Design review of a minibinder against Acel_0286

The target was the nucleotide-binding protein Acel_0286 from Acidothermus cellulolyticus.

Target sequence: MPESSFDVVSKADRQEVDNALNQTAKKIAQRFDFKDTGAQIRWSGDLGVEIRANSADRTLAVLDVFKEMLIKRGVSLKFLDVGEPKPSGKEFRLAVTIKQGIPTETARRLITLIKDEGPRGVHAQIQGDQLRVSSKKKDDLQAVIALLKAKDLDIALQFTNYR

Starting binder sequence: GISLEEIEKMEEEVKKFFRRAFEEIWEYYDKKREEAMENNENPTEEVEKLRREKNKELEALNDEYDRVMKLFEELKKELQ

A model of the two together, with the target as the first chain:
């Protein structure tokens, strides 16, 4: 039997994040309690999000609206790497990074987990910012997926590219 | 009958009510956050809980504000 395989990825849906960001911007522009606070949310580079407001608490409030929009669109909050609000002149700025891919150290932990708790005859290898999992038995692959879904991991994983 | 000027005056009083209601929510949670910071060496979990509670209250109050303002908008449109 030829081997079967799938990929384990951690890929944020950039369009859905953009949609959530735009909804957040509209919401804070219309909210009565954000009037005259200078509240803003915008992209800062490819994976950076910058929030500004007239106080640290206001930047955190904008972040909360953004989190709610992400949840409504099915984007895991595990993709967010949130900094701390920092003063900048007369305002505060909060940087948020959208995490993409599986870091090498996390990938190694996942390989060990699969080896220790998964079925025998499964192999996993790092391929760039993702993992390839393969086995001669498709049931083994389903068991690996179930294993990874059952663990409370600090990274959002998707399973794709079934072969 | 009721005039446009009377409706606009009512609308302004409602805005004052909501402004004060929003201020009270912010003041309450600012005070609770300060208390959490003073009473805990590591207040992270309590501060996060307070933040979520504040957000639920602010969202609910904004929704109510929007609903009421929409009613005023519709009423003024009928008088035009």
């Amino acid at each position: 039997m030829p081997e079967s395989s799938f990929d384990v990825v951690s890929k944020a849906d950039r369009q859905e994040v953009d949609n959530a960001l735009n909804q957040t911007a509209k919401k804070i522009a219309q909210r009565f309690d954000f009037k005259d606070t200078g509240a803003q949310i915008r992209w800062s580079g490819d994976l950076g999000v910058e929030i500004r407001a007239n106080s640290a608490d206001r930047t955190l409030a904008v972040l909360d609206v953004f989190k709610e929009m992400l949840i409504k669109r099915g984007v895991s909050l595990k993709f967010l790497d949130v900094g701390e609000p920092k003063p900048s002149g007369k305002e505060f700025r909060l940087a948020v990074t959208i995490k993409q891919g599986i870091p090498t150290e996390t990938a190694r932990r996942l390989i060990t987990l699969i080896k220790d708790e998964g079925p025998r005859g499964v192999h996993a290898q790092i391929q760039g910012d993702q993992l390839r999992v393969s086995s001669k038995k498709k049931d083994d692959l389903q068991a690996v997926i179930a294993l990874l879904k059952a663990k409370d991991l600090d990274i959002a994983l998707q399973f794709t590219n079934y072969r | 009958g009721i005039s446009l000027e009377e409706i606009e005056k009512m609308e302004e009083e409602v805005k004052k009510f909501f402004r004060r209601a929003f201020e009270e929510i912010w003041e309450y949670y600012d005070k609770k956050r300060e208390e959490a910071m003073e009473n805990n060496e590591n207040p992270t979990e309590e501060v996060e809980k307070l933040r979520r509670e504040k957000n639920k209250e602010l969202e609910a109050l904004n929704d109510e504000y929007d609903r009421v303002m929409k009613l005023f908008e519709e009423l003024k449109k009928e008088l035009q």

Every structure and binding outcome described here was predicted by computation, and none was measured.

The first candidate carried D30A in the binder's first helix, where the aspartate lay close to target D57. With this substitution, predicted binding tightened. The alanine only grazed D57, so the gain probably came from removing repulsion between two negative charges. This design became the parent, the best so far and the base for further substitutions.

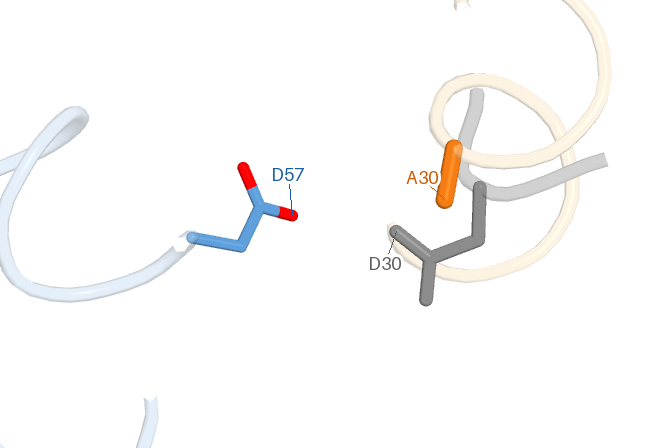
Binder D30A beside target D57, with the old side chain in gray, the new one in orange and the target in blue. Dashes in these pictures mark polar contacts in a single prediction; the text counts only contacts that most of the models share.

The next candidate tried F22Y, adding a hydroxyl to a first-helix ring that rested against target F32 and D33. Adding it was predicted to make binding far weaker, and the parent was kept. The complex could not be modelled reliably, so no contacts were available to explain the loss. One possibility was that the site had little tolerance for a polar group.

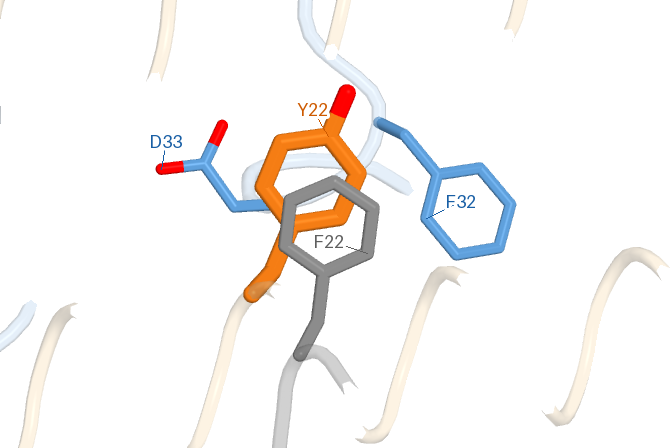
Binder F22Y with target F32 and D33.

F22Y was then paired with Y65S, which replaced a second-helix tyrosine that also lay against target F32. This variant was predicted to associate less readily than the parent and was dropped. Both new residues kept their predecessors' partners, and binder K15 and M69 joined the packing around target F32. However, binder N62 lost its hydrogen bonds to target D33 and the F32 backbone, and binder R19 approached the like charge of target K35. Y65S appeared to soften the cost of F22Y, perhaps by making room, without cancelling it.

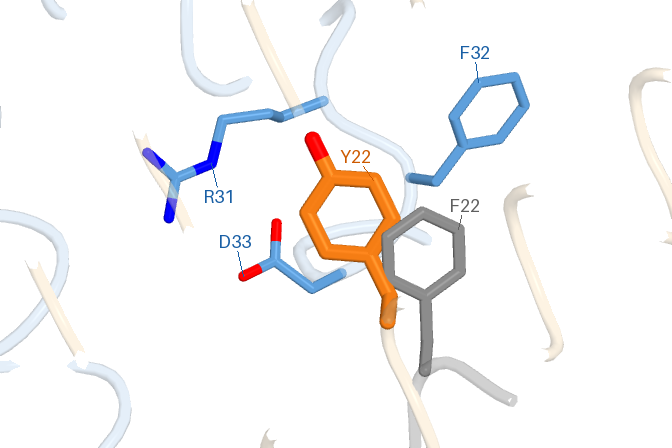
Binder F22Y in the F22Y/Y65S candidate, with target R31, F32 and D33.

F18Y/A30M changed two first-helix residues, of which F18 packed against target F32 and A30 just reached target D57. The resulting binder was expected to bind less avidly than the parent and was set aside. It had no dependable placement on the target. Either a hydroxyl near F32 or extra bulk near D57 could have been responsible, but neither was tested alone.

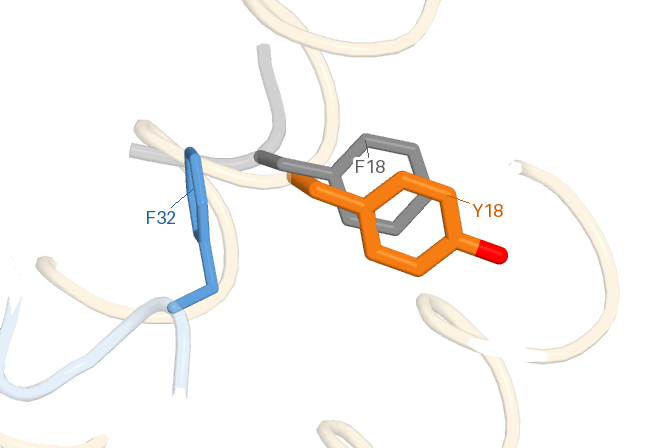
Binder F18Y in the F18Y/A30M candidate, with target F32.

K15I/Y65F altered the surroundings of target F32 from both helices, where binder K15 had brushed the ring and Y65 had leaned on it. For predicted binding, the pair was neutral, and the parent stayed. Both I15 and F65 packed against F32, which suggested that more nonpolar contact with this already covered ring added little.

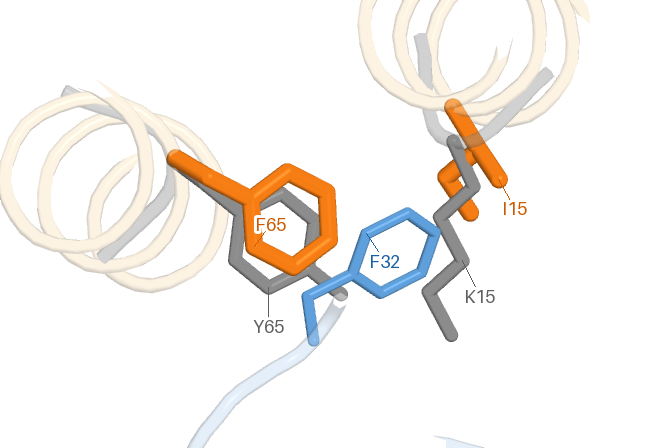
Binder K15I and Y65F around target F32.

F22L put an aliphatic side chain where the binder's phenylalanine met target F32 and D33. With leucine there, computed binding held about steady, and the substitution was not adopted. L22 kept both contacts while the binder shifted, bringing its L61 and N62 against target F32 and breaking the hydrogen bond from its W26 to target D33. A nonpolar side chain seemed sufficient at position 22, even without a ring.

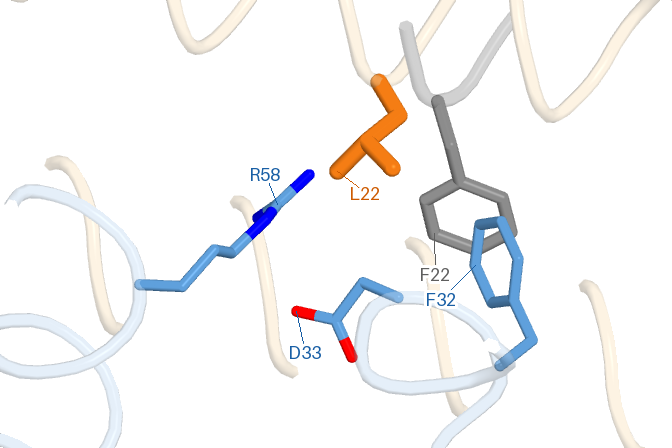
Binder F22L with target F32, D33 and R58.

W26Y replaced a first-helix tryptophan that hydrogen-bonded to target D33 and lay across target D57, R58 and A61. The substitution was predicted to make binding far tighter. Tyrosine preserved all those interactions and also packed against D33, while binder E23 gained a salt bridge to target R58. The smaller ring probably fitted better between these two stretches of the target, with its hydroxyl well suited to the aspartate. D30A/W26Y became the parent.

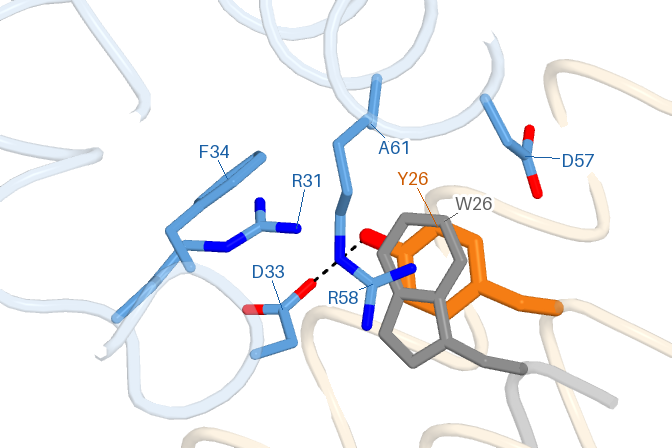
Binder W26Y with target R31, D33, F34, D57, R58 and A61.

In the second helix, N62K replaced an asparagine that rested on target R31 and hydrogen-bonded to target D33 and the F32 backbone. The variant was modelled as associating far less readily than the parent and was discarded. Lysine made neither hydrogen bond and scarcely reached R31, and binder F18 came away from target F32. New contacts elsewhere, including a salt bridge from binder R33 to target E84, did not compensate. The short amide likely offered a geometry that a long, positive side chain beside an arginine could not reproduce.

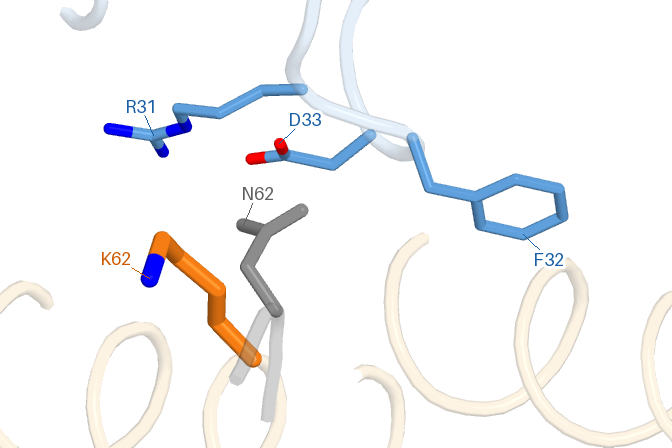
Binder N62K with target R31, F32 and D33.

L58I changed a second-helix leucine that made only glancing contact with target R31 and D33. This binder was expected to bind about as avidly as the parent, which was retained. Isoleucine touched the same residues just as lightly, and although some polar contacts changed elsewhere, the position seemed too peripheral for the difference in branching to matter.

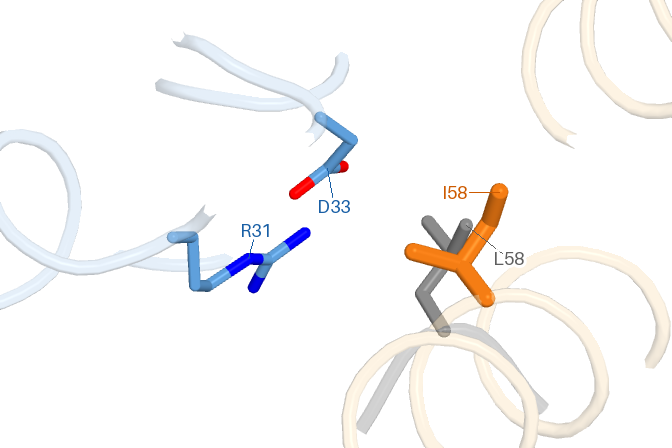
Binder L58I with target R31 and D33.

R51K exchanged one positive residue for another in the second helix, where arginine packed and formed a salt bridge with target D64 while sitting near target K67. The predicted effect on binding was neutral, and arginine stayed. Lysine reproduced both the attraction to D64 and the proximity to the positive K67, which probably explained the similar result despite a few lost contacts with target D57.

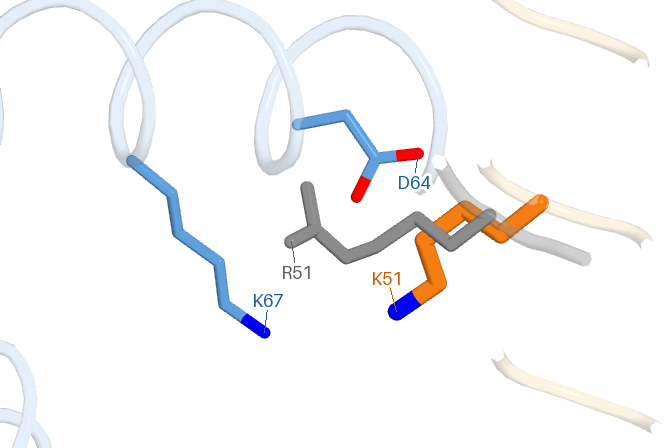
Binder R51K with target D64 and K67.

F22H returned to the binder phenylalanine lying against target F32 and D33. With histidine in its place, predicted binding loosened, so the parent was unchanged. H22 still touched both residues and binder R19 gained a salt bridge to target D36, but binder K54 lost its bridge to target D57 and binder N55 left target D64. Taken with the tyrosine and leucine results, this suggested that polarity was unwelcome at position 22.

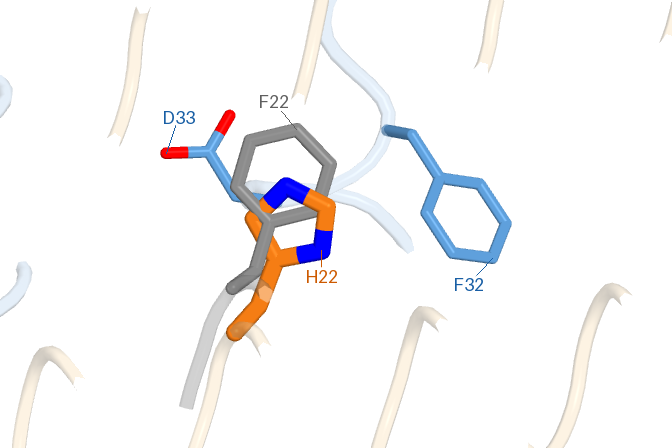
Binder F22H with target F32 and D33.

Y26Q substituted a flexible amide for the binder ring that hydrogen-bonded to target D33 and packed against it and target D57, R58 and A61. The change was computed to make binding far weaker and was not kept. No trustworthy bound arrangement emerged, leaving the reason uncertain. Since tryptophan and tyrosine had both occupied this site, the ability to hydrogen-bond was probably insufficient without a broad aromatic surface.

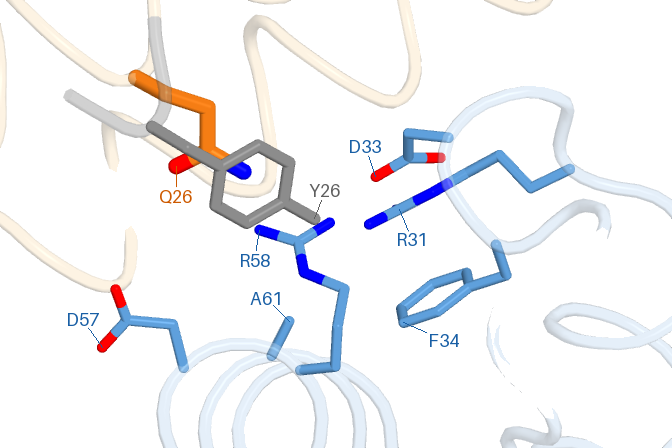
Binder Y26Q with target R31, D33, F34, D57, R58 and A61.

Y29L/R51H changed one residue in each helix. Binder Y29 had no consistent target contact, while R51 paired with target D64 near K67. This variant was predicted to associate more readily than the parent and replaced it. L29 packed against target D57, and H51 hydrogen-bonded to D57 while touching both it and target L60. Binder R33 also gained packing and a salt bridge with D57, and binder T44 a hydrogen bond to target E84. Enclosing D57 and easing repulsion near K67 plausibly outweighed the lost D64 bridge, though neither substitution could be credited alone.

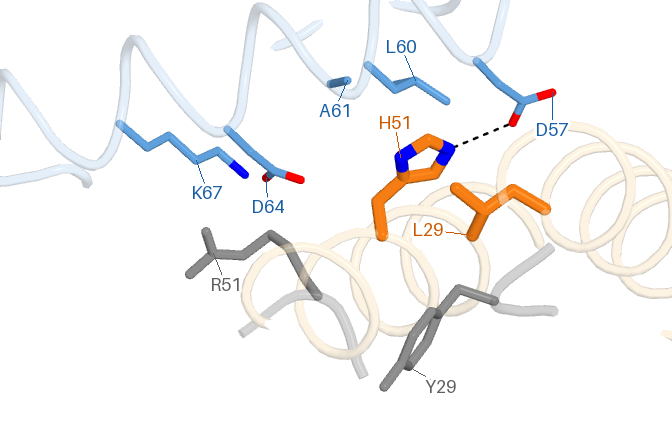
Binder Y29L and R51H with target D57, L60, A61, D64 and K67.

L29T/R33D replaced two first-helix residues that lay against target D57, the arginine also forming a salt bridge with it. The binder with both substitutions was expected to bind less avidly than the parent and was dropped. Neither new residue held a lasting target contact, binder H51 lost its hold on D57, and binder T44 lost its bond to target E84. Reversing the charge near an aspartate was a likely cause, but its effect could not be separated from the loss of leucine.

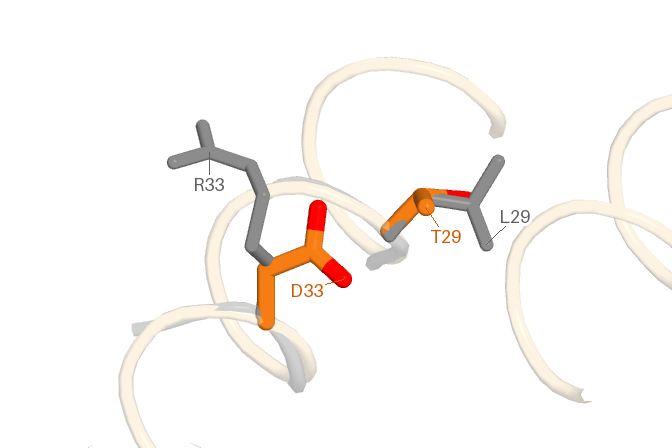
Binder L29T and R33D, with the old binder laid onto the new pose and no target residue near enough to draw.

E48A/Y65F altered two second-helix residues, E48 at the fringe of target K67 and V82, and Y65 against target F32. As far as modelled binding went, the pair was neutral and was not carried forward. A48 had no regular partner, while F65 stayed on F32. The glutamate's faint contacts apparently contributed little.

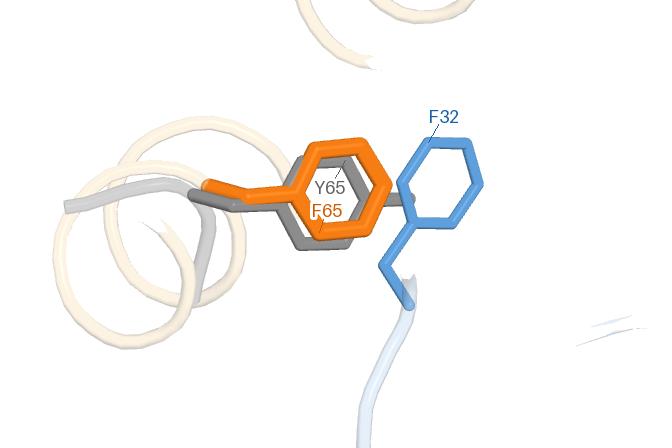
Binder Y65F in the E48A/Y65F candidate, with target F32.

Y65F was also tried alone, removing the hydroxyl from the binder ring that lay on target F32. Predicted binding remained about level, and the parent stood. Phenylalanine made the same contact, indicating that the hydroxyl was dispensable.

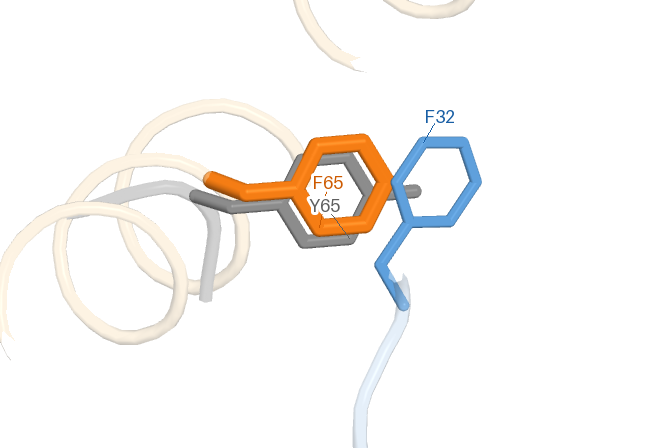
Binder Y65F with target F32.

N55S shortened a second-helix residue that packed against target D64 and hydrogen-bonded to target E68. The substitution was predicted to make little difference to binding and was not adopted. Serine kept the D64 contact without the E68 bond, and binder L29 left target D57. Meanwhile, binder E48 gained a salt bridge to target K67 and contact with V82, and binder N62 bonded to the backbone of target D33. These gains and losses may have balanced.

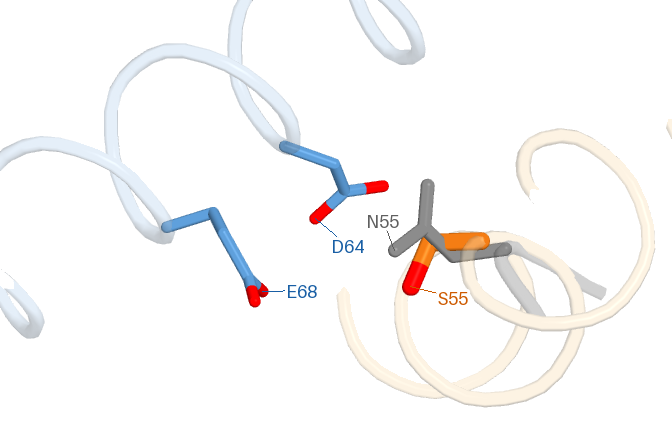
Binder N55S with target D64 and E68.

The best design overall carried W26Y/Y29L/D30A/R51H. It was predicted to bind far better than the starting design, with a confidently modelled interface.

Final binder sequence: GISLEEIEKMEEEVKKFFRRAFEEIYEYLAKKREEAMENNENPTEEVEKLHREKNKELEALNDEYDRVMKLFEELKKELQ

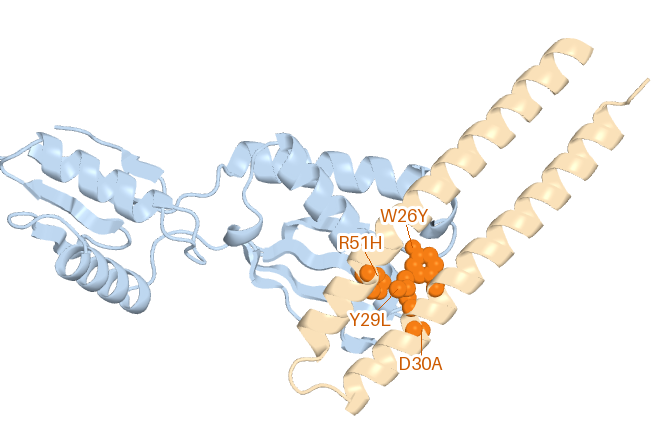
The whole final complex, with the target in pale blue, the binder in pale orange and the side chains changed by W26Y/Y29L/D30A/R51H as orange spheres.

The predictions favored a binder that engaged both the target's F32 and D33 and the helix bearing its D57. Binder position 26 linked the two and did best as tyrosine, an aromatic ring able to hydrogen-bond to D33. Binder F18, R19, F22 and Y65 covered target F32, with phenylalanine or leucine suiting position 22 and tyrosine or phenylalanine suiting position 65. Beside them, the short amide of binder N62 supplied hydrogen bonds. Around target D57, the favored arrangement was a small, uncharged residue at binder position 30, L29 together with H51, and a positive R33, while binder E23 paired with target R58.

The predictions disfavored polar rings at binder position 22, glutamine in place of the ring at 26, lysine at 62 and acidic residues facing target D57. The substitutions tried at binder positions 15, 48, 55 and 58 were tolerated but brought no predicted gain.